# Minibinder substitutions against a bacterial aldehyde-activating protein

Target, a bacterial aldehyde-activating protein: MQRTLGTSPTLTLVPGVDTDWEGRKLHIRRRRRGCVSKGFRVDSLATGQCLCGAVTFRISGEFESFFLCHCTRCRKDSGSAHSANLFSSTAKITWLSGEANIRTFRLSGSRHVKCFCTICGSALPFSQPDDGVLVVPAGSLDGALGRRPDAHICFSVRADWDDDLASLSRFDEFPA

Starting minibinder: MTEAERLYERLAEFLNGEDLEELAKYEVDSEEFVIAMIAYAMRKIQDTEDDEAYRELVEIKKALLRLFGAMKQ

The two are predicted to dock like this:
Amino acid sequence: MQRTLGTSPTLTLVPGVDTDWEGRKLHIRRRRRGCVSKGFRVDSLATGQCLCGAVTFRISGEFESFFLCHCTRCRKDSGSAHSANLFSSTAKITWLSGEANIRTFRLSGSRHVKCFCTICGSALPFSQPDDGVLVVPAGSLDGALGRRPDAHICFSVRADWDDDLASLSRFDEFPA
Amino acid sequence: MTEAERLYERLAEFLNGEDLEELAKYEVDSEEFVIAMIAYAMRKIQDTEDDEAYRELVEIKKALLRLFGAMKQ
């Protein structure tokens, strides 16, 4: 039971704080959410896995975007309020184990694709057909991502229970 | 013309008047404009049956993703 609040001993990312650099110069635009930095440079190698651990993978390269999509297909796909995917036209995935347990589903009459572990059902990364853009479920990655979503998209069709989630009570552990 | 404007012109051929009006609310050089175009391209791709239209939309989406990634520098 043990998640101690607040005092994360090591959290402190000091990203925007000038963690330097590959170069400061890149901070041209600034400050909003586009602050970049090297926080992700080490993360040009990221690892991940499905819920049961049977499928493991590594991703090298950089992500171009991170979106929370609230459309109906994404809600049915994820079973939740939205999908949370990172996108890259240049990153590469390497499957480290369990590749035989990967299944890809394409919705008939649509170009929607879902990739998942056949043992536990967890969503897994996939390359989109025809263009090779890598799509990575954010929750499939291990460790701290070092990056925040860039936007909600399709927000007008979000589920009615998705409103005002930030106003709900927050517990550091499960309520007793 | 900027790269965002060139991509808008290519994407606009696939969008209806309501979508175009919504996109016109954004500033052309903004990240929000590029994000909106990505979202419309993704949605249009899902419903497009014509192979030539699909392939053009896919190329537009890829270019928009690259443009957005560069803007986040």
């Amino acid at each position: 039971m043990q998640r101690t609040l607040g005092t994360s001993p090591t959290l402190t990312l000091v990203p925007g704080v000038d963690t330097d650099w590959e170069g400061r110069k890149l901070h041209i635009r600034r400050r909003r959410r586009g602050c970049v930095s090297k926080g992700f440079r080490v993360d040009s190698l990221a690892t991940g896995q499905c819920l049961c651990g049977a499928v493991t993978f590594r991703i090298s390269g950089e992500f171009e975007s991170f979106f929370l999509c609230h459309c109906t297909r994404c809600r049915k796909d994820s079973g939740s309020a939205h999908s949370a995917n990172l996108f890259s036209s240049t990153a590469k995935i390497t499957w480290l184990s369990g590749e035989a347990n990967i299944r890809t589903f394409r919705l008939s009459g649509s170009r929607h694709v879902k990739c998942f572990c056949t043992i536990c059902g967890s969503a897994l990364p996939f390359s989109q057909p025809d263009d090779g853009v890598l799509v990575v479920p954010a929750g499939s990655l291990d460790g701290a991502l070092g990056r925040r979503p860039d936007a909600h998209i399709c927000f007008s069709v979000r589920a009615d229970w998705d409103d005002d989630l930030a106003s709900l009570s927050r517990f550091d552990e499960f309520p007793a | 013309m900027t790269e965002a404007e060139r991509l808008y012109e290519r994407l606009a051929e696939f969008l209806n008047g309501e979508d175009l009006e919504e996109l016109a609310k954004y500033e052309v050089d903004s990240e929000e404009f590029v994000i909106a175009m990505i979202a419309y391209a993704m949605r249009k791709i899902q419903d497009t049956e014509d192979d030539e239209a699909y392939r053009e939309l896919v190329e537009i989406k890829k270019a928009l993703l690259r443009l957005f990634g560069a803007m986040k520098q």

All structures and binding outcomes described here were computed, not measured.

1. Asp47Glu/Lys72Met changed binder residues that formed salt bridges with target Arg73 and Asp150, respectively. Relative to the starting design, the pair weakened the predicted association. The binder shifted, Glu47 found no steady partner, and Met72 only grazed target Arg31, Lys38 and Asp150. Lost charge pairing probably explained the decline, and the starting design remained the current lead.

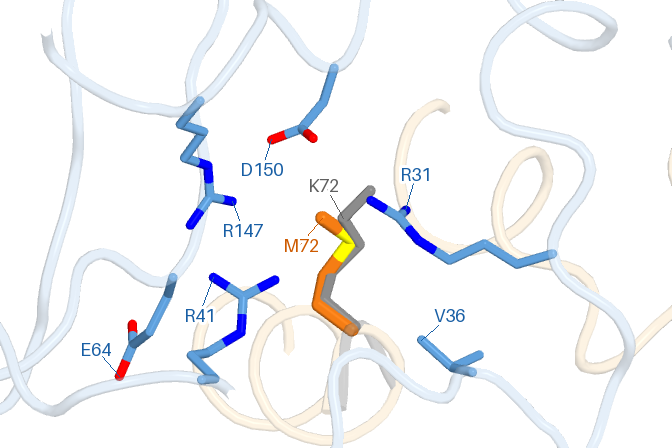
Lys72Met, with the old side chain overlaid in gray, the new one in orange, and target residues including Arg31 and Asp150 in blue. Throughout, dashed lines are the polar contacts of just the one model drawn; a bond that most other predictions lack is treated as absent in the text.

2. Ile35Thr/Arg43Phe/Tyr54Arg replaced the binder's Ile35, which lay against target Phe67 and Ala151, the unengaged Arg43, and Tyr54, which touched target Arg111 and hydrogen-bonded to Asp130. With these substitutions in place, predicted binding fell sharply. No reliable binding arrangement emerged. Losing nonpolar or aromatic packing was a plausible cause, but the effects could not be separated.

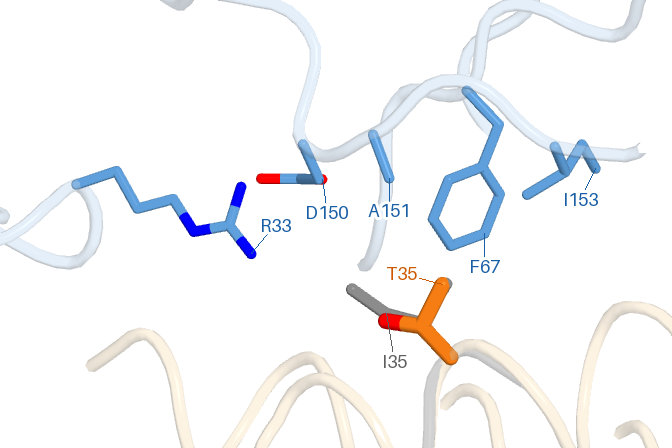
Ile35Thr, overlaid near target Phe67, Ala151 and Ile153.

3. Met42Tyr/Tyr54Gln altered the methionine resting on target Phe87 and the tyrosine beside target Arg111 and Asp130. This candidate was expected to underperform the current lead by a wide margin. It could not be placed with confidence. A rigid ring at 42 may have crowded the interface, or glutamine may have replaced the packing at 54 poorly.

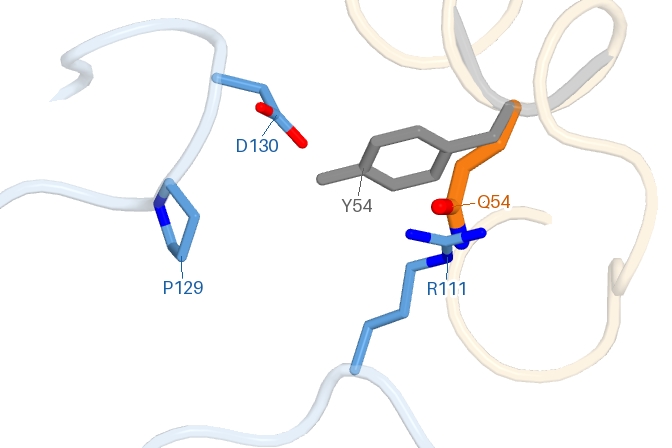
Tyr54Gln, overlaid near target Arg111, Pro129 and Asp130.

4. Glu27Pro/Lys62Arg changed a loop residue with no steady contact and a helix 4 lysine lying against target Asp131 and Val133. Once both were made, the binder was predicted to bind better, and it became the current lead. Arg62 hydrogen-bonded to the backbone of target Ser89 and Asp131, and a shift brought binder Ile45 against target Arg111. Arginine's branched hydrogen-bond donors may have suited these target loops, though proline could also have stiffened the binder.

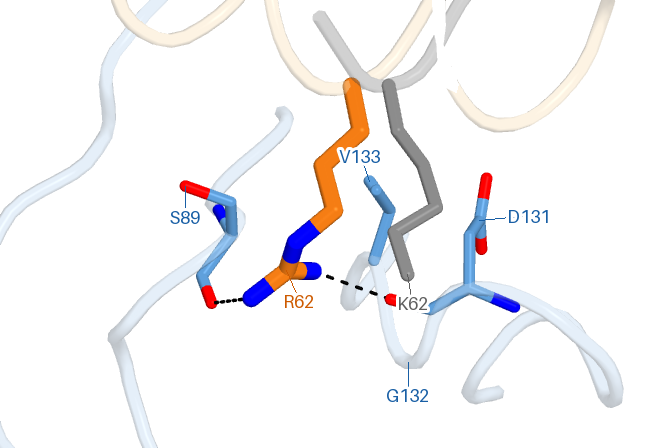
Lys62Arg beside target Ser89, Asp131, Gly132 and Val133.

5. Tyr54Arg/Leu65Glu put charges in place of the tyrosine beside target Arg111 and Asp130 and the leucine covering target Phe87 and Val133. Predicted affinity was greatly lowered relative to the current lead. No dependable complex was obtained. Glutamate probably suited the nonpolar patch poorly, and Arg54 may have been repelled by target Arg111.

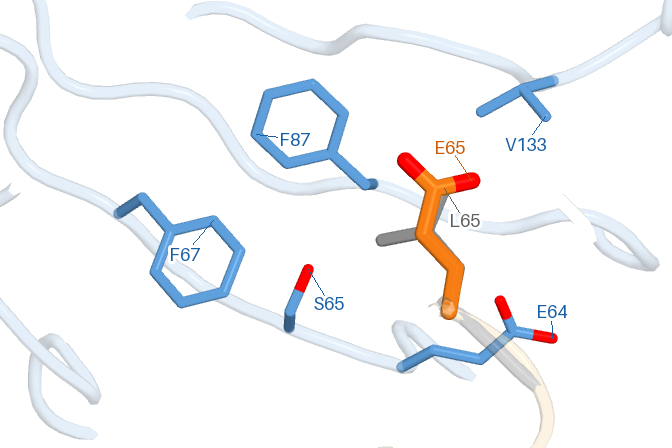
Leu65Glu, overlaid near target Glu64, Phe67, Phe87 and Val133.

6. Asp47Gly/Arg62Gly removed an aspartate that by then only brushed target Arg73 and the arginine bonded to target Ser89 and Asp131. According to the prediction, this candidate bound far worse than the current lead. Neither glycine held a contact, and binder Gln46 lost its packing against target His112. Besides giving up those interactions, the glycines may have loosened their helices.

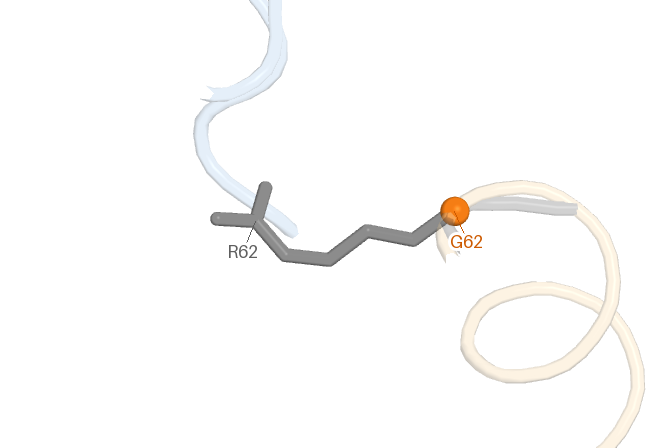
Arg62Gly, with no target residue close enough to be drawn.

7. Arg62Met/Arg66Asn replaced the same backbone-bonding arginine and another that skimmed target Glu64 and Ser89. Relative to the current lead, the pair greatly weakened the modelled association. Met62 lay against target Asp131 and Val133, Asn66 hydrogen-bonded to target Ser89, and binder Ile45 left target Arg111. Methionine's lack of a side-chain donor probably contributed.

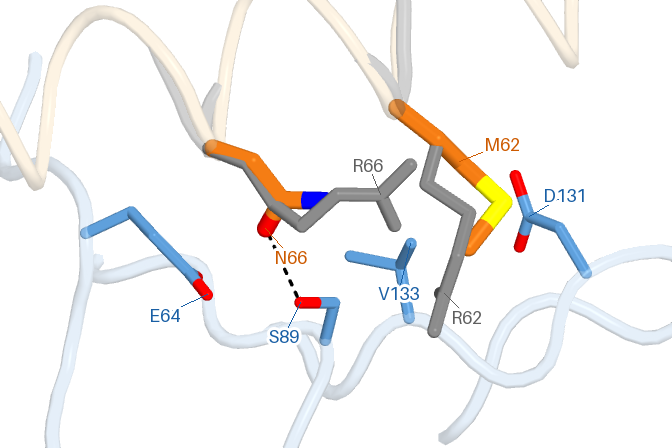
Arg62Met/Arg66Asn beside target Glu64, Ser89, Asp131 and Val133.

8. Gln46Glu/Met71Arg changed a helix 3 glutamine, hydrogen-bonded to target Ser110 and the His112 backbone, and a methionine without a steady partner. With both in place, predicted binding rose, giving a new current lead. Glu46 formed a salt bridge with target Arg73 and a hydrogen bond with His112, while its backbone bonded to target Ser110 and Arg111. Binder Tyr54 gained a hydrogen bond to the target Pro129 backbone, although binder Ile45 and Arg62 lost packing against target Arg111 and Ser89, respectively. An acid facing this basic patch was the likelier cause, since Arg71 stayed unengaged, but it was not tested alone.

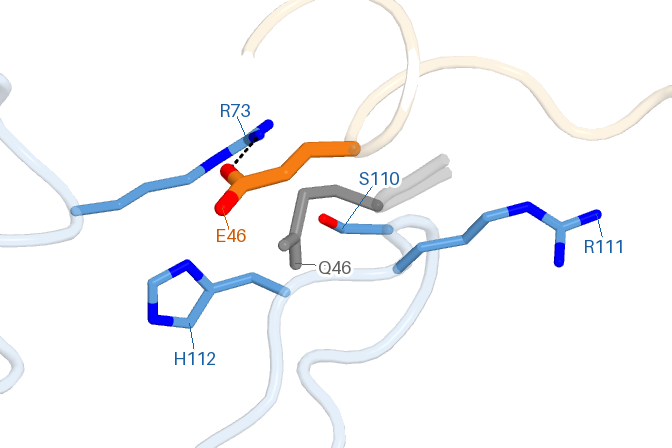
Gln46Glu beside target Arg73, Ser110, Arg111 and His112.

9. Ala24Arg/Pro27Trp/Ile35Phe enlarged two noncontacting binder residues and the isoleucine against target Phe67 and Ala151. The candidate was expected to fall far short of the current lead. Its position on the target was uncertain. Phenylalanine may have been too bulky at 35, or the other substitutions may have disturbed helix 2 and the adjoining loop.

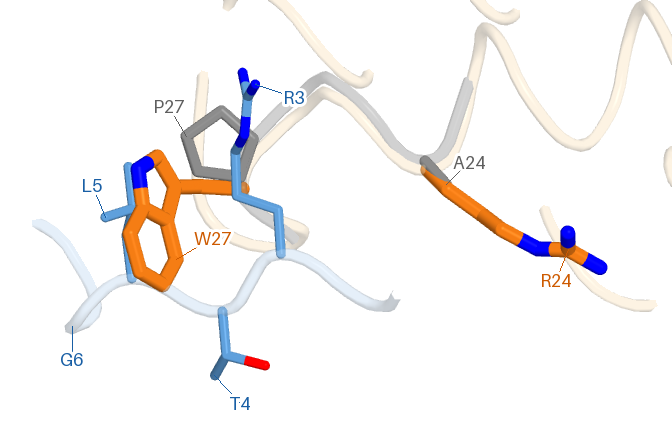
Ala24Arg/Pro27Trp, overlaid near target Arg3, Thr4, Leu5 and Gly6.

10. Lys25Arg/Ala70Arg affected positions in binder helices 2 and 4 that had no steady target contact. With these made, the binder was predicted to bind about equally well, and the current lead was kept. Despite a shift, neither arginine engaged the target, consistent with both sites lying outside the interface.

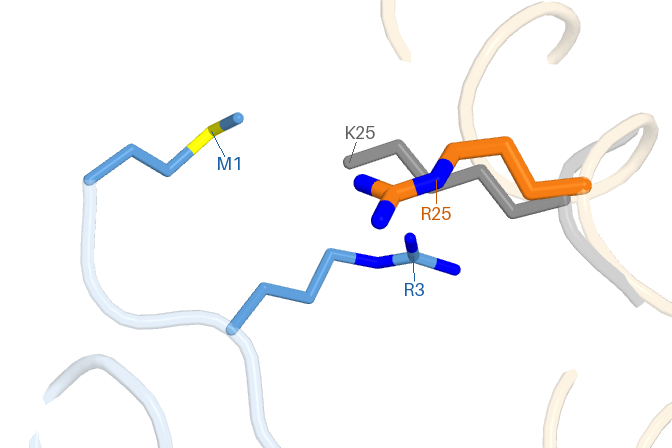
Lys25Arg near target Met1 and Arg3.

11. Arg62Lys/Gly69Ala changed an arginine that now simply rested on target Val133 and a glycine that grazed target Glu64. Computed affinity was neither clearly raised nor lowered, so the pair was not kept. Lys62 retained the Val133 contact, and Ala69 settled against target Glu64. Having already lost its hydrogen bonds, arginine perhaps offered little over lysine.

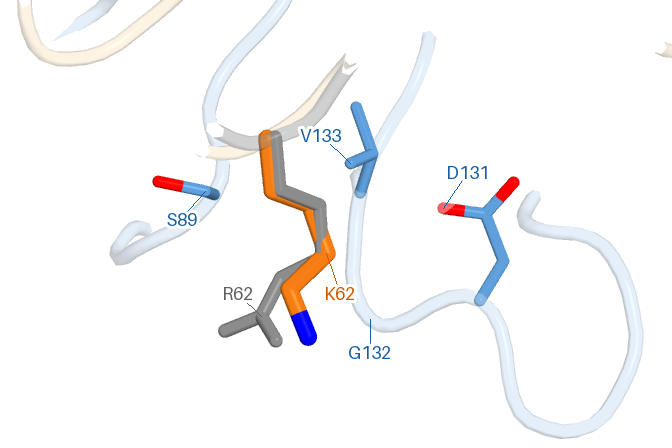
Arg62Lys beside target Ser89, Asp131, Gly132 and Val133.

12. Pro27Val/Thr48Trp altered two binder loop residues, the unengaged proline and a threonine whose backbone hydrogen-bonded to target Arg111. The prediction had this candidate binding far worse than the current lead. It yielded no trustworthy arrangement, leaving no contacts to explain the loss. A backbone bond needs no particular side chain, so crowding or altered loop shape may have been responsible.

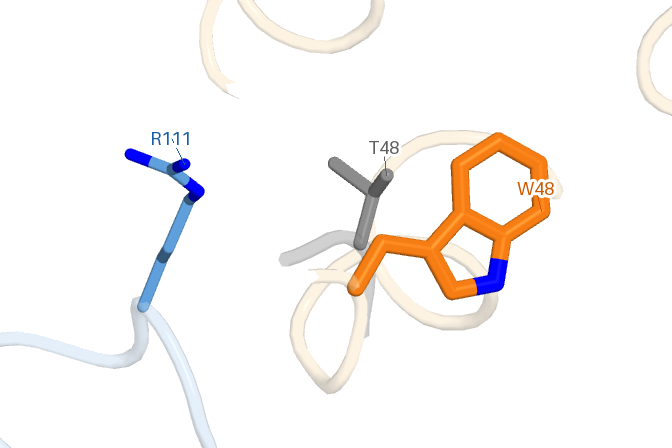
Thr48Trp, overlaid near target Arg111.

13. Phe68Trp/Gly69Tyr enlarged the ring lying on target Ser65 and Asp150 and the glycine near target Glu64. Relative to the current lead, these weakened the predicted association. Yet Trp68 kept its packing and hydrogen-bonded to target Asp150, while Tyr69 touched target Glu64 and hydrogen-bonded to target Glu62. The contacts did not explain the decline, though the binder's accompanying shift may have worsened the overall fit.

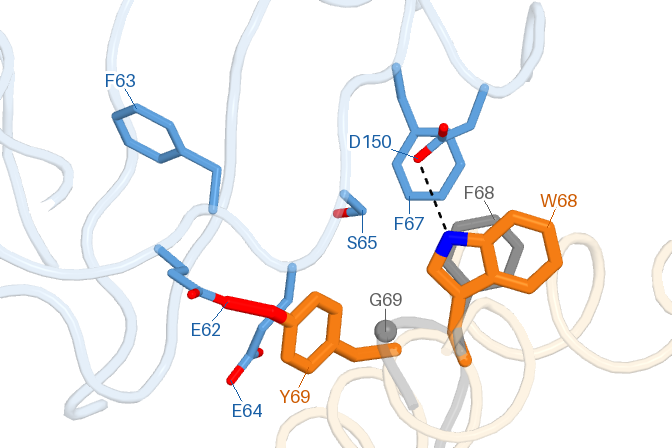
Phe68Trp/Gly69Tyr beside target Glu62, Glu64, Ser65 and Asp150.

14. Asp29Gln/Ala70Gln changed a binder loop residue and a helix 4 residue, neither in steady contact with the target. With both in place, predicted binding stayed roughly level, and the current lead stood. Gln29 only brushed target Trp21 and Gln70 remained free, apparently adding too little to matter.

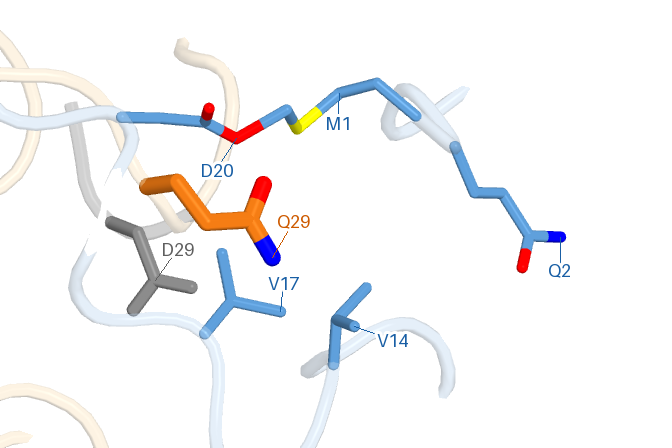
Asp29Gln near target Met1, Gln2, Val14, Val17 and Asp20.

15. Glu59Arg/Lys61Met/Arg62Lys fell in binder helix 4, where Glu59 had no steady partner, Lys61 formed a salt bridge with target Asp131, and both Lys61 and Arg62 touched target Val133. The candidate was expected to outbind the current lead, and replaced it. Met61 nestled against target Phe87 and Val133, while Lys62 took over the salt bridge, bonded to the Asp131 backbone and touched target Ser89 and Gly132. Arg59 stayed free. Binder Met42 and Tyr54 gained packing with target Ile153 and Pro129, respectively, as binder Val58 left Asp131. Covering more nonpolar surface while preserving the charge pair probably helped, though no substitution was isolated.

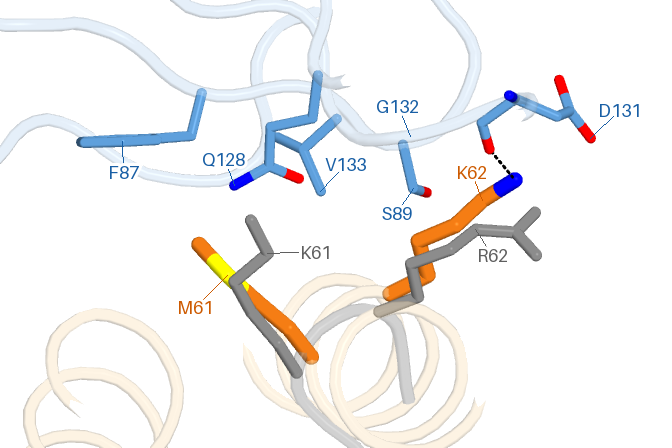
Lys61Met/Arg62Lys beside target Phe87, Ser89, Asp131 and Val133.

16. Ala39Leu/Lys62Asn replaced the alanine against target Ile153 and the lysine paired with target Asp131. Once these were made, the binder was predicted to bind far worse than the current lead. Leu39 still met Ile153, and Asn62 kept target Ser89 and the Asp131 backbone bond but lacked the salt bridge. Binder Met61 also slipped off target Phe87. The lost charge, the extra bulk at 39, or both could have been responsible.

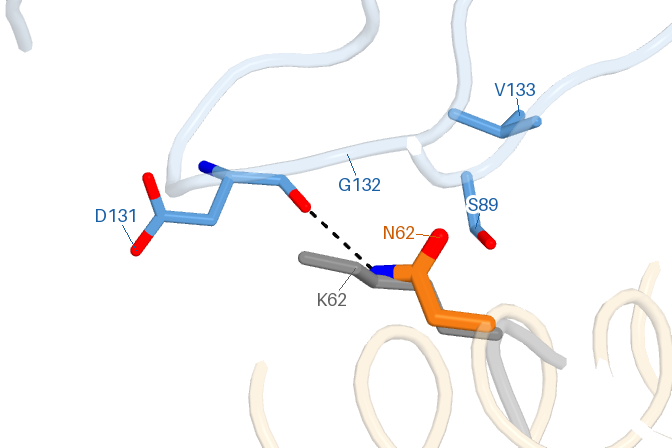
Lys62Asn beside target Ser89, Asp131, Gly132 and Val133.

The best design overall was candidate 15: MTEAERLYERLAEFLNGEDLEELAKYPVDSEEFVIAMIAYAMRKIEDTEDDEAYRELVRIMKALLRLFGARKQ

It carried Glu27Pro/Gln46Glu/Glu59Arg/Lys61Met/Met71Arg, with position 62 returned to lysine. It was predicted to bind far better than the starting design, through a confidently modelled interface.

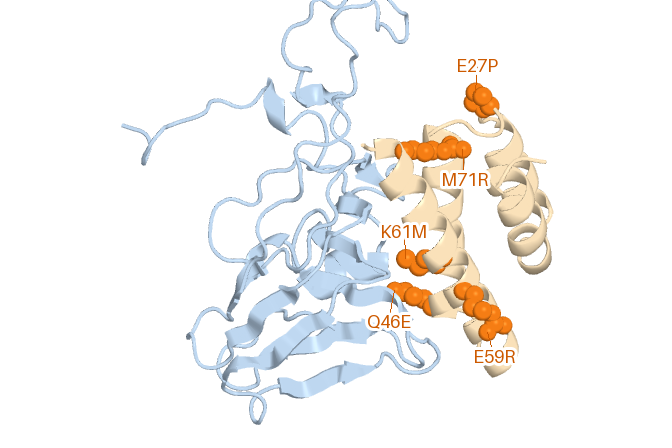
The final complex, with the target in pale blue, the binder in pale orange, and side chains differing from the start as orange spheres.

The predictions favored a nonpolar core on binder helices 3 and 4, with Ile35, Ile38, Ala39, Met42, Met61 and Leu65 covering target Phe67, Phe87, Val133, Ala151 and Ile153. Around it, they favored complementary charges: acids at binder 46 and 47 for target Arg73, and lysines at 62 and 72 for target Asp131 and Asp150. Arginine also served at 62. Binder Asp51 and Arg55, never varied, paired with target Arg111 and Asp130. Aromatic rings completed the interface, with binder Tyr54 against target Arg111 and Pro129, and binder Phe68 against target Ser65 and Asp150.

The predictions disfavored candidates that replaced binder Ile35 or Tyr54, put an acid at 65, removed the positive charge at 62 or 72, or placed much larger side chains at 39, 42, 48, 68 or 69. Because substitutions always came in combination, each of these positional preferences remained an inference.